# Nanobody substitutions against ATP synthase subunit F from Tissierellales

Target sequence: MISFAISRNRDVLRGLRLSGIDGVFCKDKNDLKTNFLETKEKKNIGLIILTEPDFNEIEEEVTKVKIKNSLPLIVTIPGINGLEDKNFILKYIKDSIGLKI

Starting nanobody, numbered sequentially: EVQLVESGGGLVQAGGSLRLFCAASGFTVSSYSFAWLRQAPGKRREWVAYINLKGKAYYADSVRDRFTISRDNAKNTVSLQMNSLKPEDTAIYFCAAARNHPGLLGGPDHPGWHWGQGTQVTVSS

Predicted starting complex, target first:
Amino acid sequence: MISFAISRNRDVLRGLRLSGIDGVFCKDKNDLKTNFLETKEKKNIGLIILTEPDFNEIEEEVTKVKIKNSLPLIVTIPGINGLEDKNFILKYIKDSIGLKI
Amino acid sequence: EVQLVESGGGLVQAGGSLRLFCAASGFTVSSYSFAWLRQAPGKRREWVAYINLKGKAYYADSVRDRFTISRDNAKNTVSLQMNSLKPEDTAIYFCAAARNHPGLLGGPDHPGWHWGQGTQVTVSS
């Protein structure tokens, strides 16, 4: 299973891609919703990554999916403008997912 | 240190009502999102209700219009009011809390969630 990012923020997607996490750029809220609903159906994706601002835009759709399904896992990360350290994003995700493992 | 203790479970007849409480210690409830989940015998644990940091509540279709999740910041508790109970609602009910962390929506097995030990609700016909 792989991780996949869905965001309106190109810088976040770029940082995640440099850390080996693929994603899709969304131009607006409708694009966010469409890509989320499509991505949640993909069997090879076990983790969807959203920035907190992107999650807030489609929170209802995301929460409805989570109430019905245990997979995929969905994590939120801070919307970080101008993030220069690509290892920070990966560390943040690892700490959030595996913090108590 | 985050601790959650559920209470208010018990035996109730179908059509009755019950109110569950989740007492939080080691943190303030206003800094956390909360969920109620349940696990019936032989079934997977399922989300029942979720309340976000802004106080917006979400419900599974099976309990919508019958259950209400609420947060009481002054008492540092979260509650689940359960009305029009059915035998299908019989389960162990868990309170769960997570910070506004990337792991908040990762489901019941996600390590970013803190769990209580659960309280039994039994609805007899």
């Amino acid at each position: 299973m792989i991780s996949f990012a869905i965001s309106r923020n190109r810088d976040v997607l770029r940082g995640l891609r440099l850390s080996g996490i693929d994603g899709v750029f969304c131009k607006d809220k409708n694009d966010l919703k469409t890509n989320f609903l499509e991505t949640k159906e993909k069997k090879n994706i076990g983790l969807i990554i959203l920035t907190e601002p992107d999650f807030n835009e489609i929170e209802e759709e995301v929460t409805k999916v989570k109430i019905k399904n245990s997979l995929p896992l969905i994590v939120t990360i801070p919307g970080i403008n101008g993030l220069e350290d690509k290892n920070f994003i990966l560390k943040y995700i690892k700490d959030s997912i595996g913090l108590k493992i | 240190e985050v601790q959650l203790v559920e209470s208010g479970g018990g035996l109730v007849q179908a059509g009755g009502s019950l109110r569950l409480f989740c007492a939080a210690s080691g943190f303030t409830v206003s800094s956390y999102s909360f969920a109620w989940l349940r696990q019936a015998p032989g079934k997977r644990r399922e989300w029942v209700a979720y309340i976000n940091l802004k106080g917006k509540a979400y419900y599974a279709d099976s309990v919508r219009d019958r259950f209400t999740i609420s947060r009481d910041n002054a008492k540092n508790t979260v509650s689940l009011q359960m009305n029009s109970l059915k035998p299908e609602d019989t389960a162990i009910y868990f309170c769960a809390a997570a910070r506004n962390h990337p792991g908040l929506l990762g489901g019941p097995d996600h390590p970013g969630w803190h769990w209580g030990q659960g309280t039994q609700v039994t609805v007899s016909s």

All structures and outcomes below are computed predictions, unverified by experiment.

## Design 1

The binder received Y to Q at position 50, N to Q at 52 and P to W at 111. Y50 had rested against target T63, N52 had hydrogen-bonded to target E59, and P111 had lacked steady contact.

With these substitutions, binding was expected to weaken relative to the starting baseline. No reliable pose emerged to explain why.

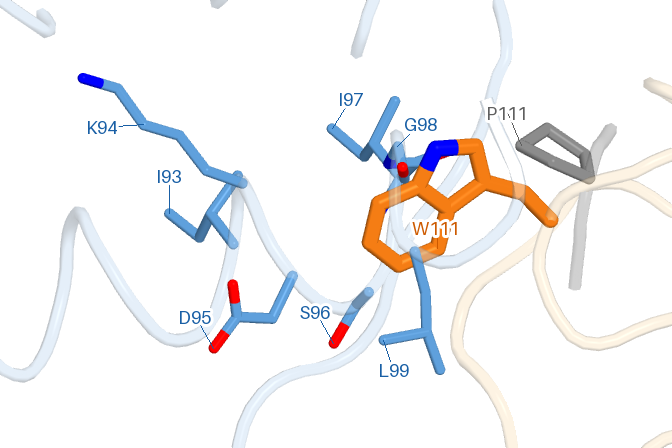
P to W at position 111, overlaid on the baseline pose near target S96 and I97 (old side chain gray, new orange, target blue). Each close-up shows one of several predicted models, with close polar atoms joined by dashes; the text follows the consensus of the predictions, so the two can differ.

## Design 2

Y to L at position 58 accompanied H to M at 110. Y58 had lain against target E59, E60 and T63; H110 had grazed target L73 and S96.

Carrying both, the binder was predicted to bind worse than the baseline. Its placement was uncertain, but leucine may have covered the helix less well than an aromatic ring.

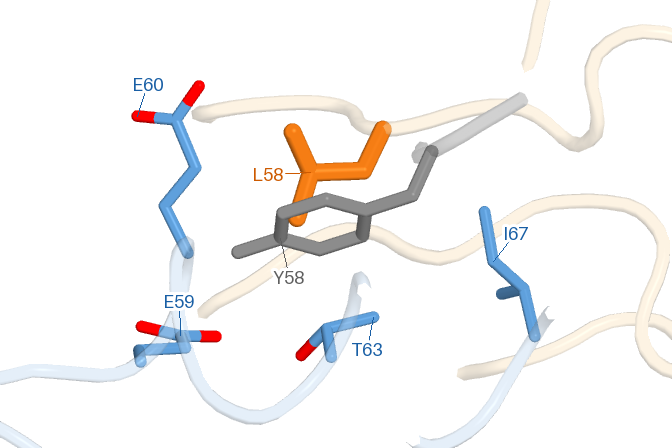
Y to L at position 58, with target E59, E60 and T63.

## Design 3

N to Y at position 52 and G to Q at 107 replaced, respectively, a hydrogen-bond partner of target E59 and a glycine skimming target K66.

The pair was likely detrimental to binding. No dependable structure showed the cause.

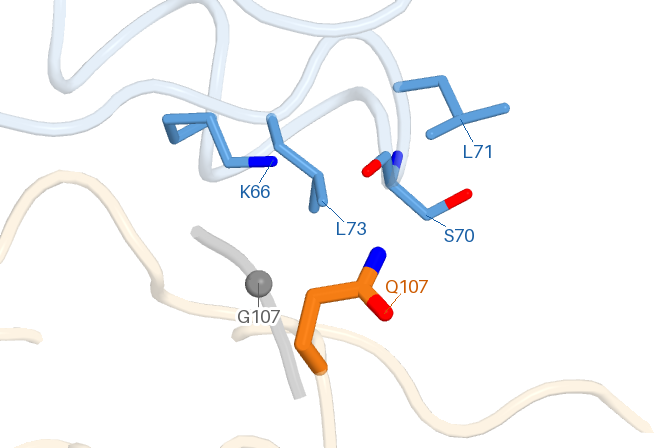
G to Q at position 107, overlaid near target K66 and L73.

## Design 4

CDR3 received P to S at position 102, L to F at 104 and G to S at 107. P102 had grazed target T76 and G107 target K66; L104 had lacked a steady partner.

The predicted effect on binding was favorable, and this became the baseline. In a shifted pose, F104 lay against target K66, S102 brushed target E52, and S107 brushed target S96 and I97. Binder K56 gained a salt bridge to target E60, while binder Y58 and L105 reached target K64 and T76, respectively. An aromatic ring plausibly suited lysine's hydrocarbon stem, although no substitution was isolated.

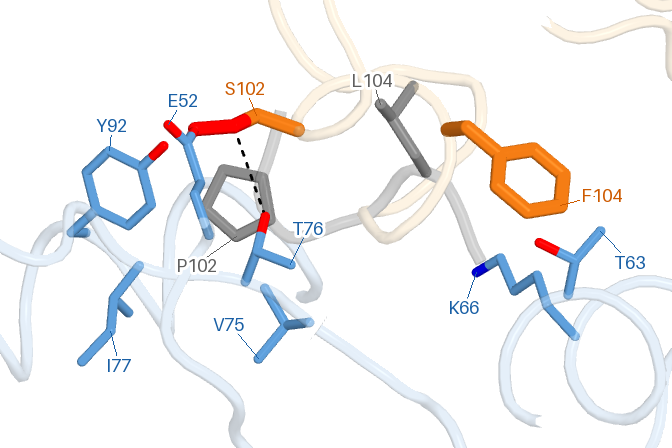
L to F at position 104 and P to S at 102, with target E52, K66 and T76.

## Design 5

This design combined N to K at position 52, Y to R at 58 and D to F at 109. N52 had grazed target E59, Y58 had covered target E60, T63 and K64, and D109 had lacked steady contact.

In the model, the variant seemed to bind far less strongly than the baseline. Its pose was unresolved; positive charges near the glutamates perhaps could not replace tyrosine packing.

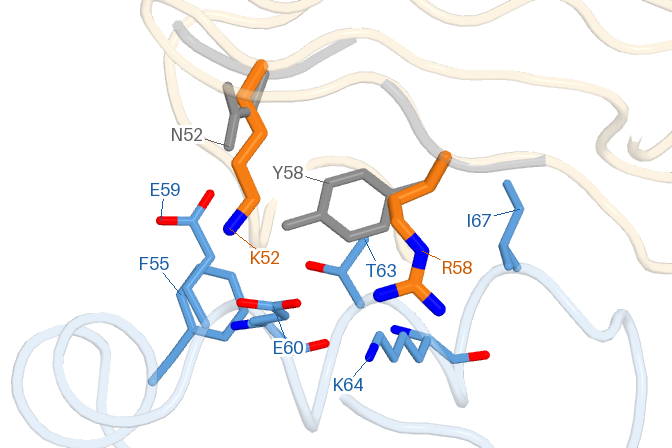
Y to R at position 58 and N to K at 52, overlaid near target E59 and E60.

## Design 6

The substitutions were Y to S at position 50, Y to W at 58 and G to D at 106. Both tyrosines had contacted target T63, with Y58 also covering target E60 and K64; G106 had skimmed target K66, I74 and S96.

With these applied, binding was expected to weaken greatly. Placement was unreliable, but shrinking one side chain and enlarging the other may have spoiled the fit around target T63.

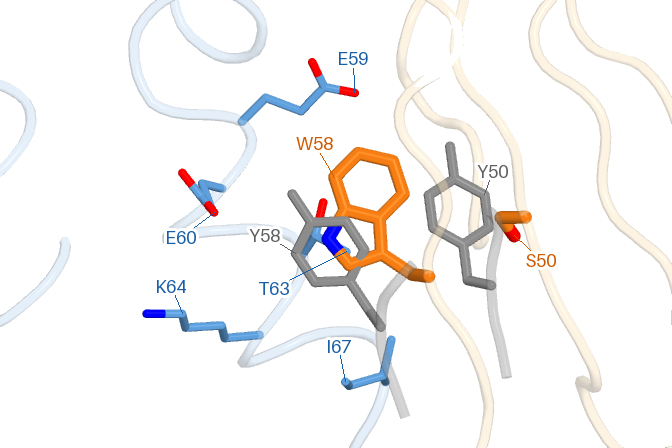
Y to W at position 58 and Y to S at 50, with target T63 and K64.

## Design 7

G to L at position 106 accompanied G to A at 112. Only G106 had reached the target, lightly, at K66, I74 and S96.

Carrying both, the binder was predicted to bind like the baseline, which was retained. L106 merely brushed target S96 and A112 found no steady partner, suggesting that the added bulk contributed little.

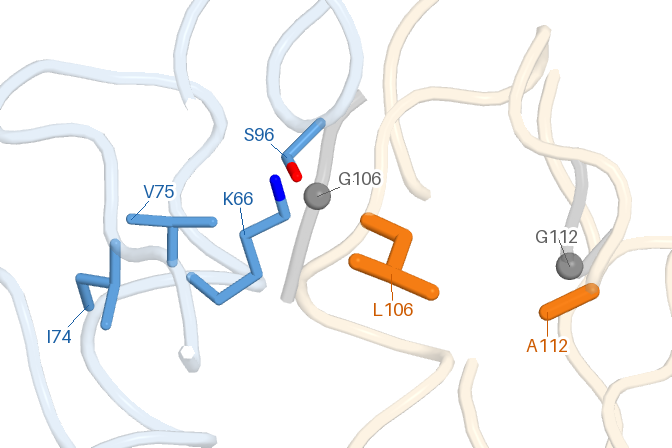
G to L at position 106 and G to A at 112, with target K66 and S96.

## Design 8

CDR3 received L to I at position 105, G to K at 106 and S to T at 107. L105 had nestled among target F55, K66, I74 and T76; the other two had made glancing contacts around target S96.

The combination was likely detrimental to binding. K106 made a backbone hydrogen bond with target K66, but I105 only grazed target K66 and I74, and T107 only the former. Isoleucine's earlier branching may have fitted poorly.

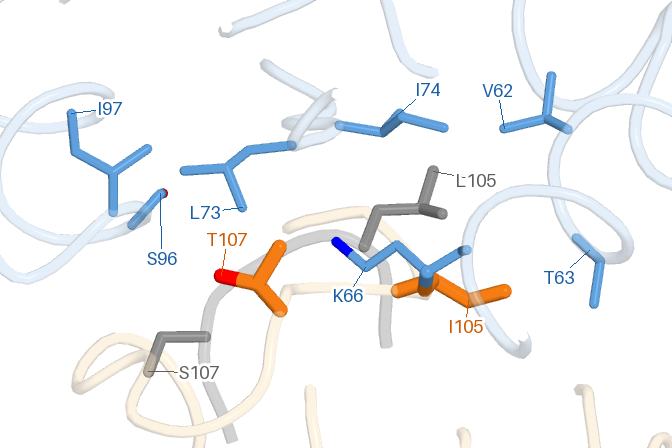
L to I at position 105 and S to T at 107, with target K66, I74 and S96.

## Design 9

H to D at position 101 accompanied G to L at 106. H101 had brushed target N56, and G106 target K66, I74 and S96.

The predicted effect on binding was strongly favorable, and this became the baseline. D101 settled against target F55 and E59, L106 against target S96, and S102 against target F55. Binder W47 and L105 lost their packing with target I67 and T76, respectively.

Because L106 had brought no gain in design 7, the aspartate or the pairing probably mattered. The contacts explained this incompletely, since D101 sat near the like charge of target E59.

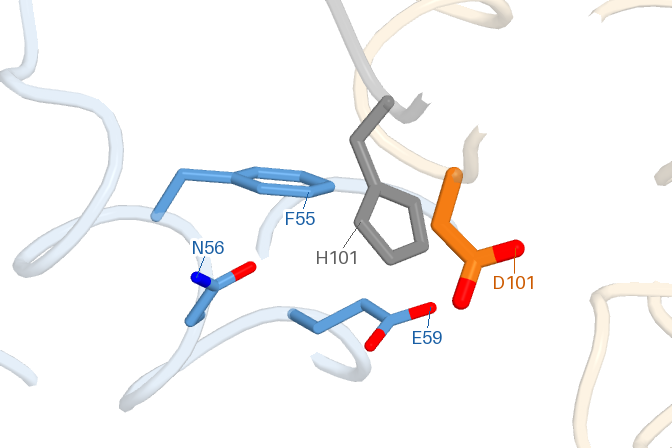
H to D at position 101, with target F55, N56 and E59.

## Design 10

Y to K at position 58 and F to Q at 104 replaced two rings. Y58 had covered target E60, T63 and K64, and F104 target T63, K66 and I67.

The modelled variant seemed to bind far less strongly than the baseline. It had no convincing pose, possibly because flexible polar chains could not reproduce broad aromatic packing.

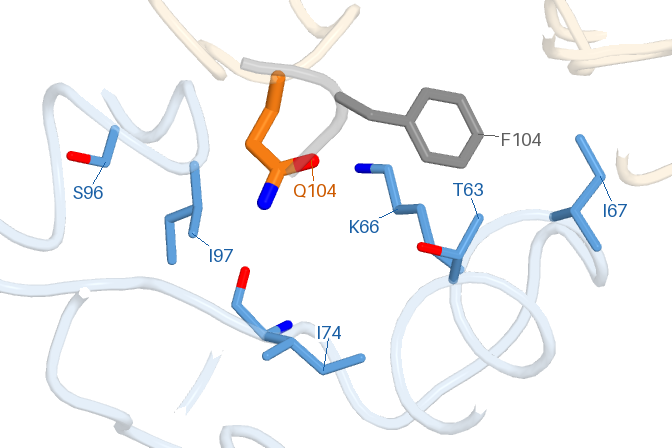
F to Q at position 104, overlaid near target T63, K66 and I67.

## Design 11

This design combined K to N at position 54, K to A at 56 and L to N at 106. K54 had grazed target E59, K56 had salt-bridged to target E60, and L106 had leaned on target S96.

With these applied, binding was expected to weaken sharply. N54 and A56 made no steady contact, and N106 only skimmed target K66, V75, T76 and S96. Removing positive charge opposite the glutamates probably contributed.

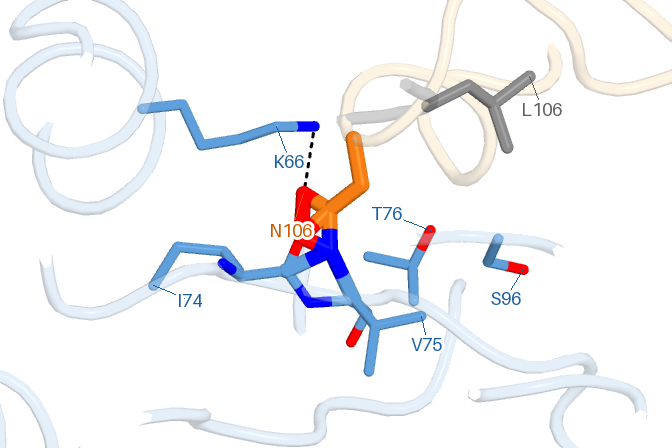
L to N at position 106, with target K66, T76 and S96.

## Design 12

CDR3 received S to T at position 102, F to V at 104 and S to D at 107. S102 had hydrogen-bonded to target E52, F104 had covered target T63, K66 and I67, and S107 had bonded backbone to backbone with target S96.

Carrying these, the binder was predicted to bind far worse than the baseline. The geometry was uncertain, although valine may have been too short to replace the ring.

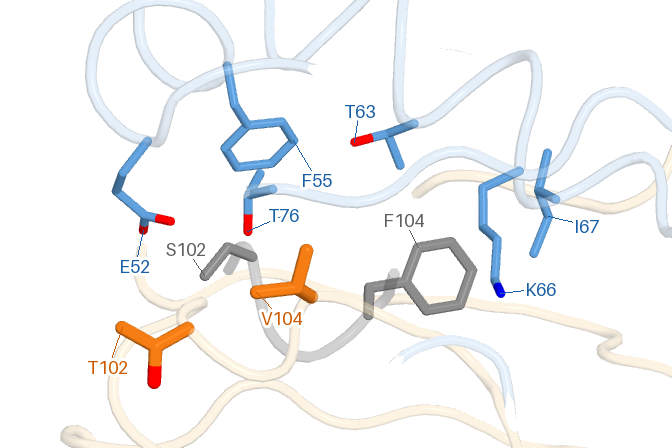
F to V at position 104 and S to T at 102, overlaid near target E52 and K66.

## Design 13

The substitutions were N to H at position 52, L to Y at 105 and S to M at 107. N52 had hydrogen-bonded to target E59, L105 had sat among target F55, V62, K66 and I74, and S107 had engaged target S96 and I97.

The set was likely very detrimental to binding. No trustworthy pose emerged; crowding by larger side chains was one possibility.

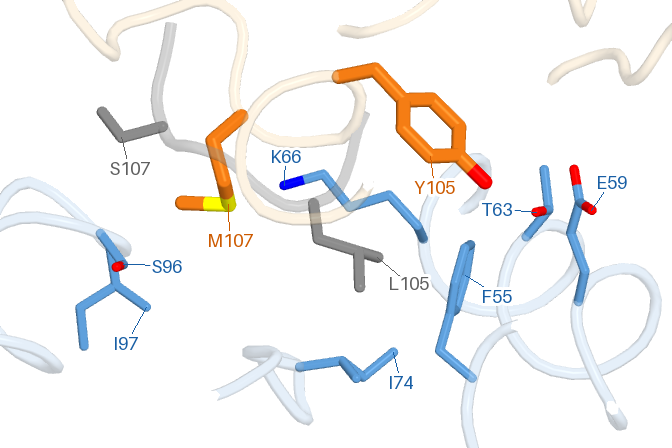
L to Y at position 105 and S to M at 107, overlaid near target F55, I74 and I97.

## Design 14

This design combined N to R at position 52, K to N at 54 and S to H at 102. N52 had hydrogen-bonded to target E59, which K54 grazed; S102 had bonded to target E52 beside F55.

The predicted effect on binding was strongly unfavorable. Placement was unresolved, but the hydrogen bonds may have required short side chains.

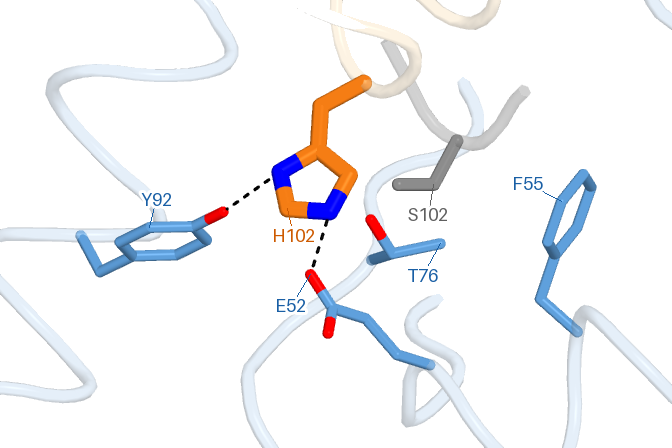
S to H at position 102, with target E52 and F55.

## Design 15

CDR2 received K to Y at position 54, Y to S at 58 and Y to F at 59. Y58 had covered target E60, T63 and K64, whereas K54 and Y59 had only brushed target E59 and I67, respectively.

By prediction, the variant bound far less strongly than the baseline. No clear pose resulted, and lost Y58 packing was again a plausible cause.

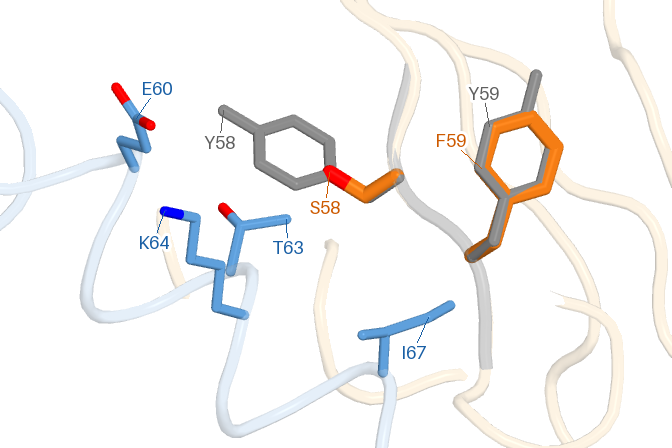
Y to S at position 58 and Y to F at 59, overlaid near target T63, K64 and I67.

## Design 16

D to N at position 101 accompanied L to G at 105. D101 had adjoined target F55 and E59; L105 had contacted target F55, V62, K66 and I74.

With both applied, binding was expected to weaken greatly. The pose shifted, and N101 hydrogen-bonded to target E59, but G105 only grazed target I74 and S96, while binder S102 and F104 lost packing. New contacts from binder W47 and H110 apparently could not offset the missing leucine.

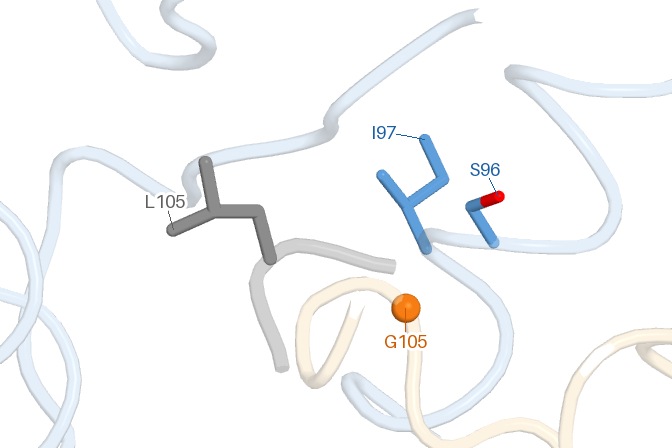
L to G at position 105 near target S96 and I97, with the baseline overlaid on the new pose.

## Design 17

The substitutions were D to N at position 101, F to Y at 104 and L to Q at 106. D101 had met target F55 and E59, F104 target T63, K66 and I67, and L106 target S96.

Carrying these, the binder was predicted to bind far worse than the baseline. All three new residues made only light contact, and binder L105 lost its backbone hydrogen bond to target K66. Added polarity at 104 and 106 may have unseated the loop.

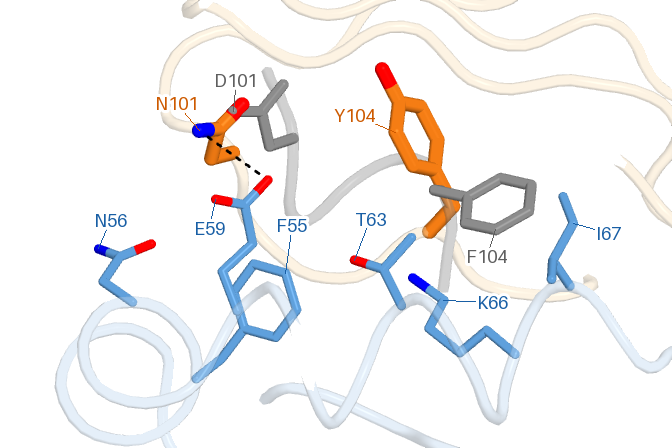
F to Y at position 104 and D to N at 101, with target F55, E59 and K66.

## Design 18

F to H at position 104 and L to F at 105 replaced neighbors that had jointly covered target F55, V62, T63, K66, I67 and I74.

The pair was likely very detrimental to binding. In a shifted pose, both merely brushed target K66, and binder L106 and S107 lost their hold on target S96. Side-chain shape, beyond hydrophobicity, appeared to matter.

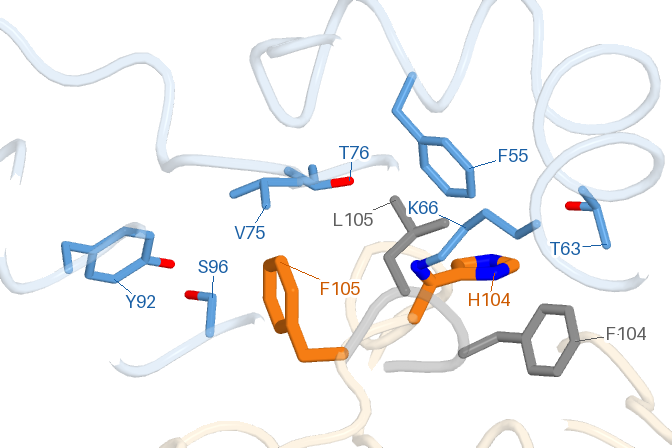
L to F at position 105 and F to H at 104, with target F55, T63 and K66.

## What the predictions favor

Design 9, which retained the substitutions of design 4, was best overall. It was predicted to bind far better than the start, with moderate confidence in its interface.

Final sequence: EVQLVESGGGLVQAGGSLRLFCAASGFTVSSYSFAWLRQAPGKRREWVAYINLKGKAYYADSVRDRFTISRDNAKNTVSLQMNSLKPEDTAIYFCAAARNDSGFLLSPDHPGWHWGQGTQVTVSS

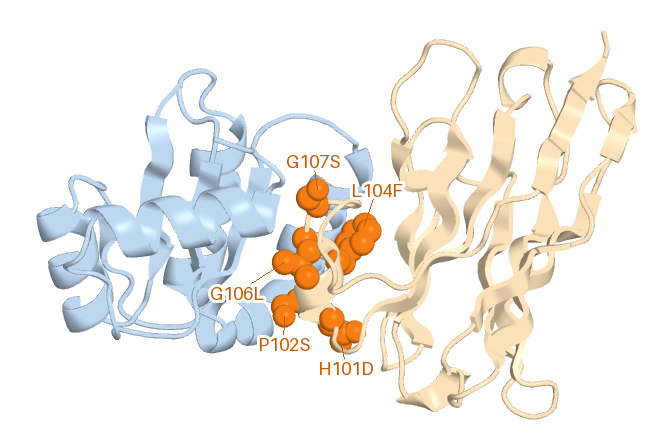
The final complex, with the target pale blue, the binder pale orange and substituted side chains as orange spheres.

The predictions favored phenylalanine at binder position 104 against target T63, K66 and I67, and leucine at 105 among target F55, V62, K66 and I74. Around these, they favored binder D101 and a small hydrogen-bonding S102 near target F55 and E52, plus nonpolar L106 and compact S107 beside target S96. In CDR2, they favored tyrosines at 50 and 58 over target T63, a short amide at 52 for target E59, and lysine at 56 for target E60.

Designs that replaced binder Y58, enlarged N52, removed K56, reshaped L105 or made position 104 smaller or more polar were all disfavored. Because substitutions always came in groups, these individual preferences remain inferences.